A tryptophan set in a helix, with aromatic and sulfur-bearing side chains for company, marks this site on an alkylhydroperoxidase AhpD family core domain-containing protein from Reichenbachiella. The binder is a 122-residue nanobody, numbered sequentially rather than by an antibody scheme. All structures and changes in binding here are computed, and none is measured in the lab.

Target sequence: MERISFQNIPEGLYNGLYQMGEYLDHSGLDKQLQMLVEYRVSQINSCAFCLDMHFKEAVESGESTVRLSMVSAWKETELFSEVECVVLQFAEAVTLLSNNDIGEDIYASMRKYFDPDQIAAWTLAIVRINGWNRFMKAFKTKAGAYKIGQFA

Starting nanobody: QVQLQESGGGLVQAGGSLRLSCAASGNLSNILRMGWYRQAPGKERELVAGIFSGGSTNYADSVKGRFTISRDNAKNTVYLQMNSLKPEDTAVYYCAVVLPDLRPFGGVEYYWGQGTQVTVSS

A model of the two together, with the target as the first chain:
Amino acid sequence: MERISFQNIPEGLYNGLYQMGEYLDHSGLDKQLQMLVEYRVSQINSCAFCLDMHFKEAVESGESTVRLSMVSAWKETELFSEVECVVLQFAEAVTLLSNNDIGEDIYASMRKYFDPDQIAAWTLAIVRINGWNRFMKAFKTKAGAYKIGQFA
Amino acid sequence: QVQLQESGGGLVQAGGSLRLSCAASGNLSNILRMGWYRQAPGKERELVAGIFSGGSTNYADSVKGRFTISRDNAKNTVYLQMNSLKPEDTAVYYCAVVLPDLRPFGGVEYYWGQGTQVTVSS
Repeated sequence: MERISFQNIPEGLYNGLYQMGEYLDHSGLDKQLQMLVEYRVSQINSCAFCLDMHFKEAVESGESTVRLSMVSAWKETELFSEVECVVLQFAEAVTLLSNNDIGEDIYASMRKYFDPDQIAAWTLAIVRINGWNRFMKAFKTKAGAYKIGQFA
Repeated sequence: QVQLQESGGGLVQAGGSLRLSCAASGNLSNILRMGWYRQAPGKERELVAGIFSGGSTNYADSVKGRFTISRDNAKNTVYLQMNSLKPEDTAVYYCAVVLPDLRPFGGVEYYWGQGTQVTVSS
């Protein structure tokens, strides 16, 4: 049962997350890759509503359902480019901090493709999706019935 | 939905002053910030001054010390006091209001006024 509906959220509660979204919209980071990261992080955090929404939004914007179905196993397939694999590895490391540190090899891999400002923006993108995942999980937001444009 | 009404532009000699105002109306819950942008002919629109909901402000380097932004929260009106005007301040000045888009995983939406001309003669 949903604990706190989106309509019952205290005014302004999510404003910090919205401002992170604004920063990322002007960061120049690849949008498709951001969506892939959002989906993968939502899998790690087991956020069903987030998966429902991000899957549908990614497919609507042109992402492959085959790629989404296999992104949890990105190490085992050639469906993802070198840049995508590096970003996915970084996203997993940043998400799973209670289990592992973010190693020098992971950071060095990111530096092959991104300057420090871009890595900072990727870190913000990962922090943001983790924040949304935690809110949706804590509030038991219902999954399965998301419609594109539902909140517009 | 959201409507912005700018006023206060005009022609002024270098060294003079103008005060711009912008009244916002409509569905204005959760304003994140309000501000002024300007666009000179052949140039990109640029931020001049902004004021966040908590009262903090930021300014373009070219206007620091000369321009002051302020806000009347009760009237949802933002003001730009422009002192020591220079010919390079000549531009169309646009009011902007920034609102959250109020959806999960969302960002912000910008709402713009129609602009007011400021012309500074030498």

In the starting model, the nanobody's CDR3 places F105 against the target's W132 and its neighbours, while P100, R103 and V108 gather around the target's Y18. From CDR1, N30 rests on the target's E11, L32 lies against its N15, and R33 pairs with its E22. Every mutation is in the nanobody, and each variant is compared with the parent, meaning the best design so far.

Would you keep the F105G variant or drop it?

Prediction: Drop it; binding suffers. In the parent, F105 packs against the target's F49, C50, M53, H54, I129 and W132, and its backbone hydrogen-bonds to R128. With glycine there, the model finds no reliable placement for the nanobody. A phenyl ring suits these largely nonpolar surroundings, and removing it probably leaves them unfilled while loosening the loop.

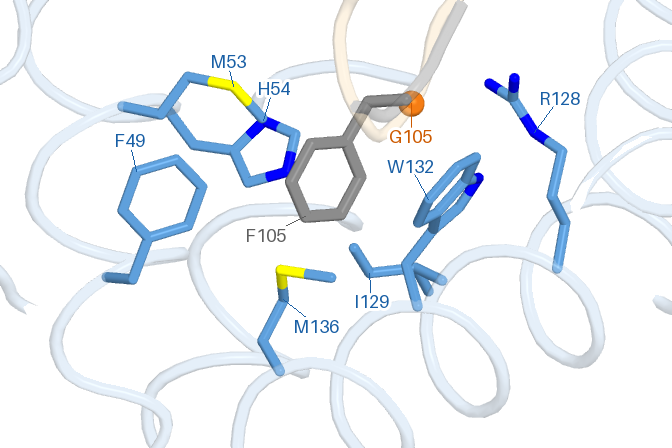
F105G near the target's F49, M53, H54 and W132, with the old side chain in gray, the new in orange and target residues in blue. In every panel, a dashed line is a polar contact in that particular model; the discussion ignores those that don't recur across predictions.

Before R103G goes on the order sheet, does it hurt binding?

Prediction: Yes, binding suffers badly. R103 in CDR3 lies against the target's F151 and makes a backbone hydrogen bond to Y18; the glycine variant has no dependable pose. Glycine could in principle make the same backbone bond, so the likelier losses are the long side chain's packing and the restraint it puts on the loop.

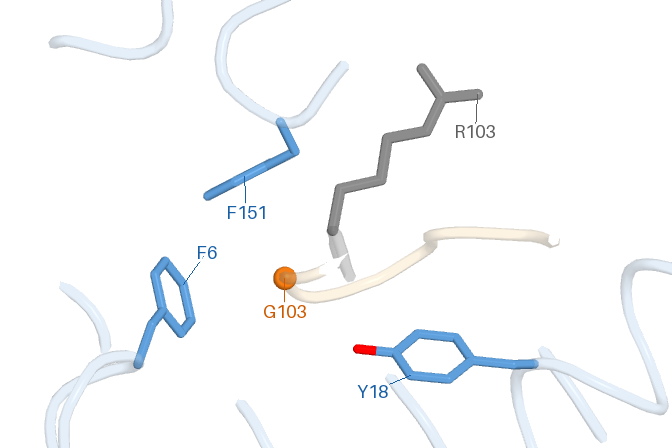
R103G beside the target's F6, Y18 and F151.

Where does G106L belong: stronger binder, weaker binder or no change?

Prediction: A much weaker binder. G106 follows F105 in CDR3 and hydrogen-bonds through its backbone to the target's R128. The leucine variant cannot be placed with confidence. Glycine fits tight spaces and takes backbone angles that other residues resist, and either property could matter here.

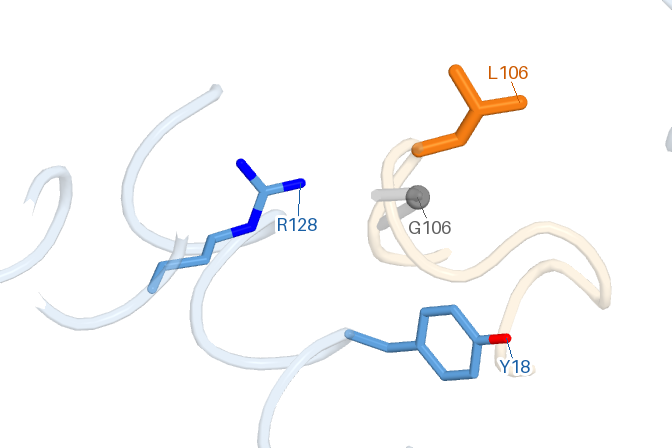
G106L laid onto the parent's pose, with the target's Y18 and R128.

What is the impact of S29E on binding strength?

Prediction: Binding strength falls sharply. S29 in CDR1 only grazes the target's E11, yet the glutamate variant leaves the binding mode uncertain. Repulsion between neighbouring negative charges is a plausible cause. A residue that contributes little contact can still be costly to replace.

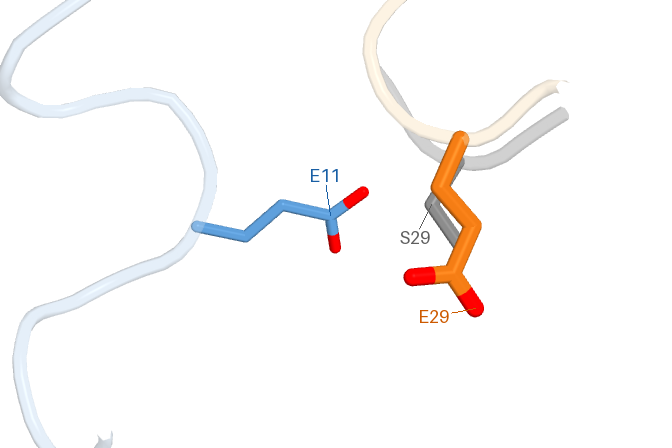
S29E next to the target's E11.

Is R33G/L102F/R103Q/Y110F a variant to keep or to drop?

Prediction: Drop it; binding is far weaker, with no convincing pose. In the parent, R33 forms a salt bridge with the target's E22, and Y110 in CDR3 packs on and hydrogen-bonds to the same glutamate. Glycine removes the charge and phenylalanine the hydroxyl. R103Q shortens the side chain lying on the target's F151, while L102F enlarges one that brushes F6, Y18 and F151. Stripping E22 of its polar partners looks harmful, but this variant cannot apportion the blame.

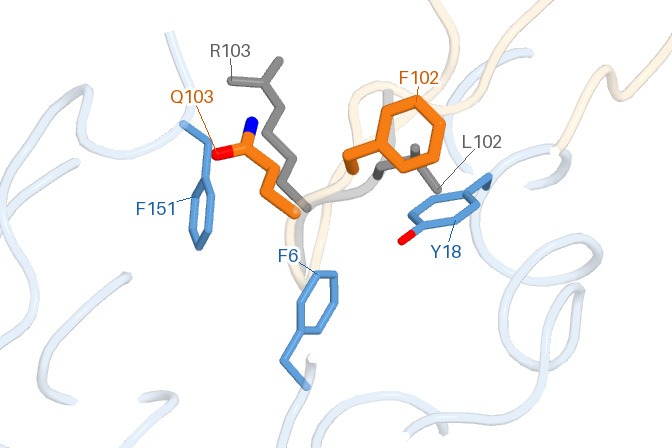
R103Q and L102F with the target's F6, Y18 and F151.

Would ordering L102F on its own cost any binding?

Prediction: No, it actually helps, and this variant becomes the parent. Leucine at this CDR3 position lightly touches the target's F6, Y18 and F151, and phenylalanine just as lightly touches F6 and Y18. These contacts do not explain the gain. The result does show that L102F is not harmful in itself, which points to the other mutations in the previous variant.

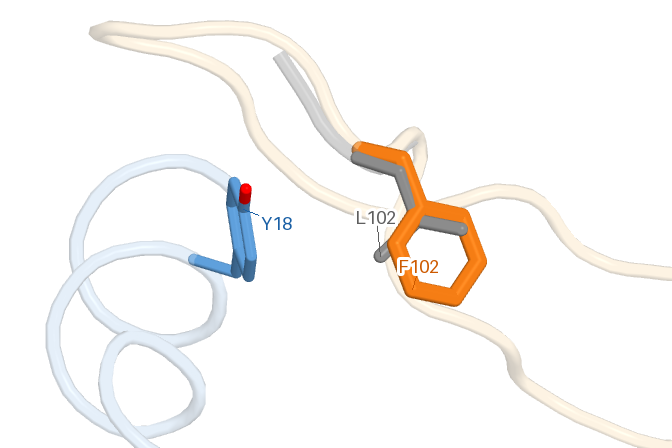
L102F beside the target's Y18.

Which bin takes N30H/D101L/F105H/Y110Q: stronger, weaker or unchanged?

Prediction: Far weaker, and the model settles on no trustworthy pose. In this parent, N30 packs on the target's E11 and makes a backbone hydrogen bond to it, D101 in CDR3 skims Y18, F105 sits against W132 and its neighbours, and Y110 engages E22. Putting a smaller, more polar ring at 105 is a natural suspect, given the result with glycine. Losing the tyrosine ring at 110 could also matter, and none of these mutations is tested alone.

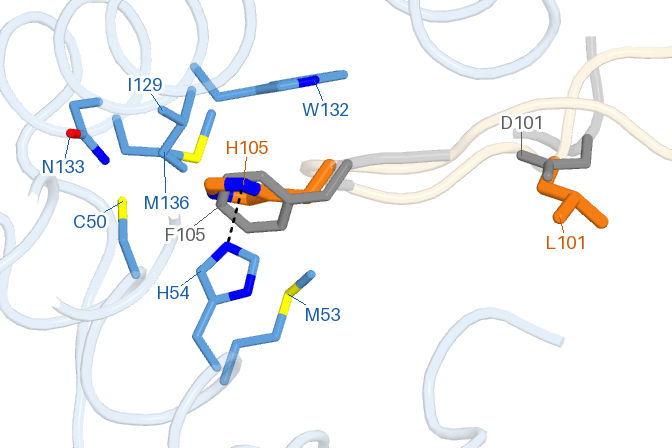
F105H and D101L, with target residues including M53, H54, I129 and W132.

How does F52A affect binding strength?

Prediction: Binding strength increases, and F52A joins L102F in the parent. Position 52 is in CDR2, and neither phenylalanine nor alanine makes a persistent contact with the target. Removing the bulky ring may let nearby loops settle differently, but the contacts offer no explanation.

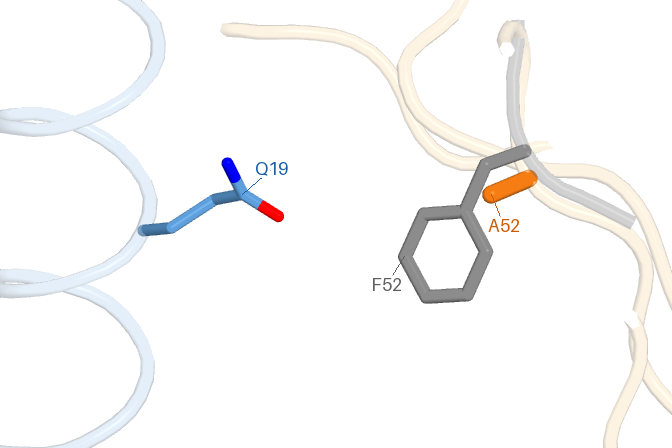
F52A with the target's Q19.

Should G106R be kept or dropped?

Prediction: Drop it; binding suffers heavily. The parent's glycine makes its backbone hydrogen bond to the target's R128, whereas the arginine variant has no reliable pose. A positive charge near R128 may be unwelcome, but uncharged leucine is also very damaging. The simpler inference is that this position needs glycine's small size or backbone freedom.

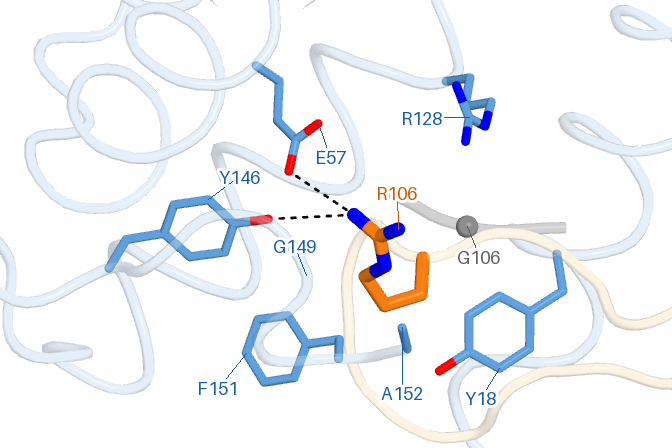
G106R with target residues including Y18, E57, R128 and F151.

Suppose N30Q/M34T/L99K/F102L is up for ordering: does it hurt binding?

Prediction: No, it helps, and this is the new parent, with leucine restored at 102. Q30 still packs on the target's E11 but lacks the hydrogen bonds that the parent's N30 makes to E11 and N15. Positions 34 in CDR1 and 99 in CDR3 have no lasting target contact before or after. L102 brushes the target's F6 and Y18, where F102 brushed only Y18.

Elsewhere, the nanobody regains the backbone hydrogen bond from R103 to the target's Y18 and the packing of Y110 on E22, both absent from the preceding parent. That suggests a better-seated CDR3, though no single mutation can take the credit.

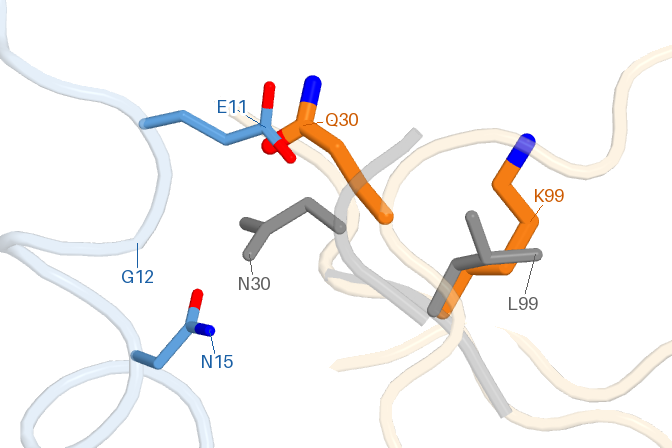
N30Q and L99K with the target's E11, G12 and N15.

Does R33Y make a stronger binder, a weaker one or no difference?

Prediction: A much weaker binder. The salt bridge from R33 to the target's E22 disappears, and tyrosine finds no steady contact in its place. The nanobody's P104 also loses its packing on the target's M53, so the effect reaches CDR3. Tyrosine can donate a hydrogen bond, but that appears to be a poor substitute for a positive charge facing this glutamate.

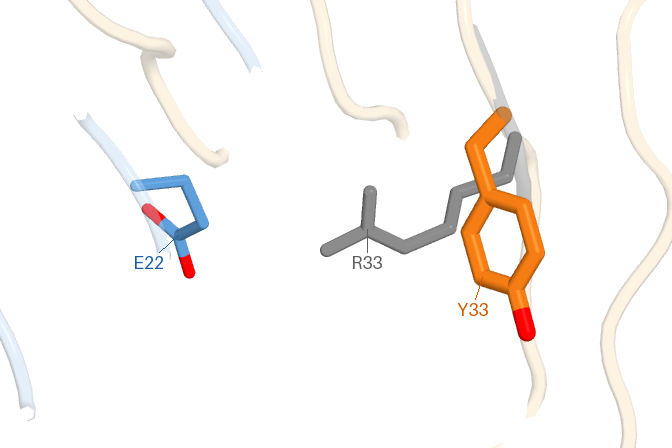
R33Y and the target's E22.

What does L102G do to binding strength?

Prediction: Binding strength is essentially unaffected, and the parent keeps its leucine. Leucine grazes the target's F6 and Y18, and glycine grazes these and F151. Y110 stops packing on the target's E22, at no evident overall cost. With phenylalanine, leucine and glycine all accommodated, position 102 seems to carry little of the interface.

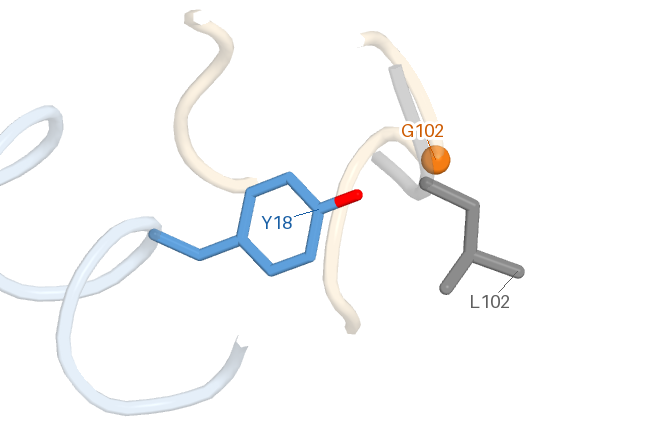
L102G near the target's Y18.

Would you hold on to L32Y/R103K/P104V/Y110F or let it go?

Prediction: Let it go; binding is far weaker, and the nanobody adopts a different pose. L32 lay against the target's N15, whereas Y32 packs on M35, E57, E60, S61 and I148. K103 gives up the target's Y18 and F151 to pack on E22 and form a salt bridge with D25. P104 packed on the target's F6, F49, M53 and F151, but V104 merely skims Y18. F110 retains none of the tyrosine's hold on E22.

The new contacts evidently fail to repay those lost. Even conservative-looking swaps can together displace a binder, though which is responsible here is unresolved.

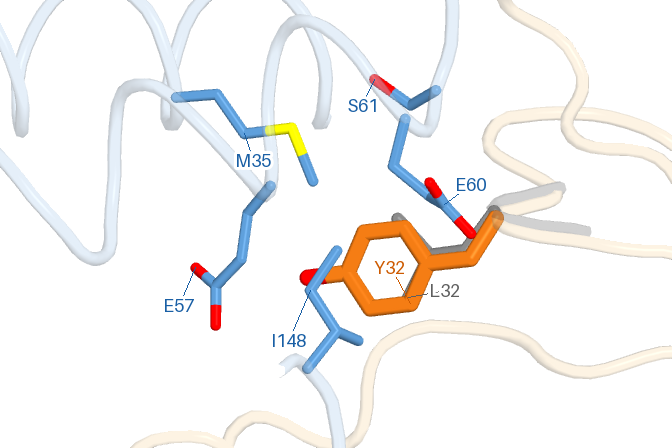
L32Y with the target's M35, E57, E60, S61 and I148, the parent laid onto the new pose.

If R33Q goes on the order sheet, will binding suffer?

Prediction: Yes, severely. Replacing the arginine that pairs with the target's E22 leaves no confident placement. Glutamine is polar and can hydrogen-bond, but it is shorter and neutral. Taken with tyrosine, and with the earlier variant containing glycine, this suggests that position 33 needs arginine's charge, its reach or both.

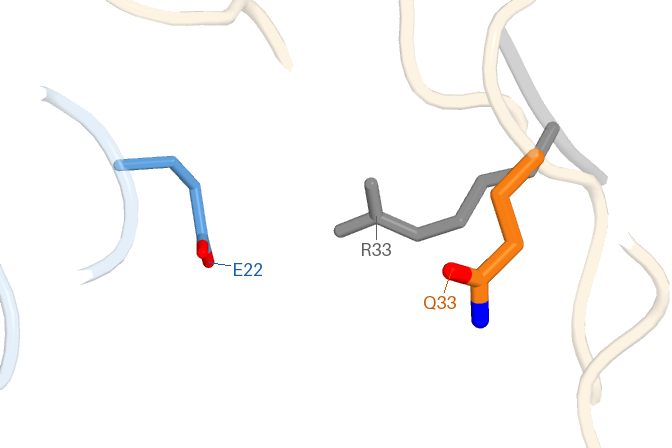
R33Q and the target's E22.

How would you sort V108Y: stronger, weaker or no change?

Prediction: Much weaker. V108 in CDR3 packs against the target's Y18 and E22, about one helical turn apart, and the tyrosine variant yields no dependable pose. Compact valine probably fits close against the helix, where a large ring would crowd it.

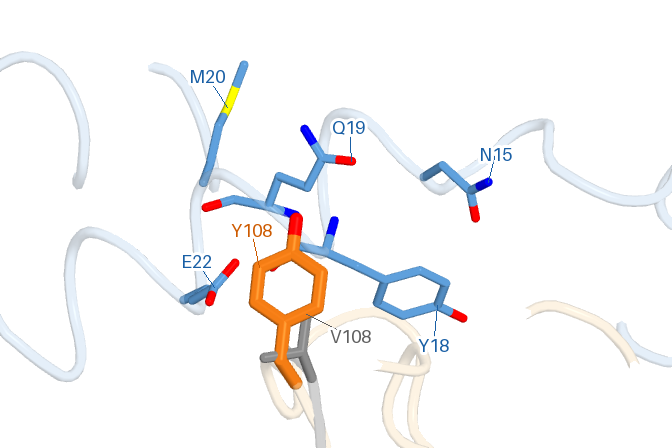
V108Y laid onto the parent's pose, with target residues including N15, Y18, Q19 and E22.

What effect does G107Q have on binding strength?

Prediction: Binding strength drops steeply. G107 in CDR3 only brushes the target's Y18, G21 and E22, but with glutamine the model cannot place the nanobody reliably. As at 106, there may be no room for a side chain, or the loop may need glycine to make its turn.

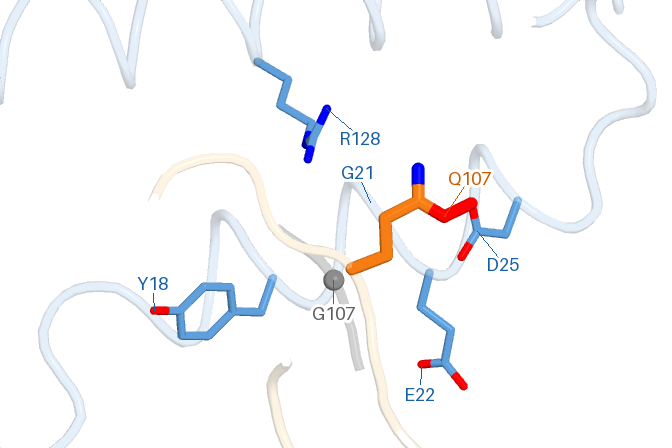
G107Q among the target's Y18, G21, E22, D25 and R128.

The best design overall is N30Q/M34T/F52A/L99K relative to the start, with position 102 back at leucine. Its interface is modelled with confidence, and its predicted binding is far better than the starting nanobody's.

Final nanobody: QVQLQESGGGLVQAGGSLRLSCAASGNLSQILRTGWYRQAPGKERELVAGIASGGSTNYADSVKGRFTISRDNAKNTVYLQMNSLKPEDTAVYYCAVVKPDLRPFGGVEYYWGQGTQVTVSS

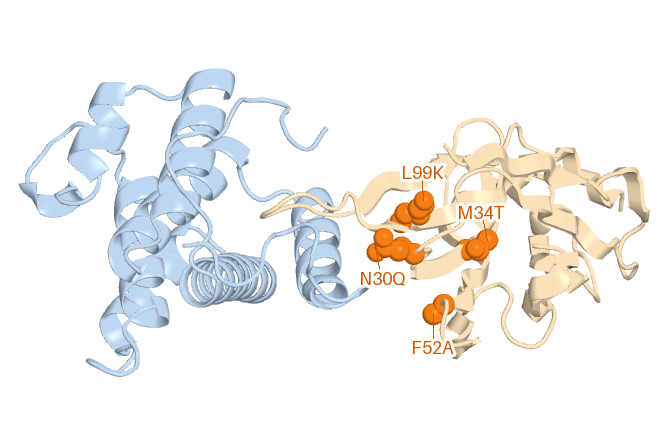
The whole final complex, with the target in pale blue, the nanobody in pale orange and side chains that differ from the start as orange spheres.

For this target, the predictions favor a CDR3 that presents a large nonpolar ring, F105, to the target's F49, C50, M53, H54, I129 and W132. They favor glycines at 106 and 107, compact valine at 108 against the target's Y18 and E22, and arginine at 103 along its F151. In CDR1 they favor the long, positive R33 opposite the target's E22. The best model also retains P104 on the target's F6, F49, M53 and F151, Y110 on E22, L32 on N15 and P100 on Y18, although none of these is mutated in isolation.

The predictions argue against removing the ring at 105, neutralizing 33, trimming 103, adding bulk from 106 to 108, or placing an acid at 29 near the target's E11. Position 102 is forgiving. The predicted gains come from the rim of the interface and from positions with no steady target contact, such as 52, while the central side chains stay as they are.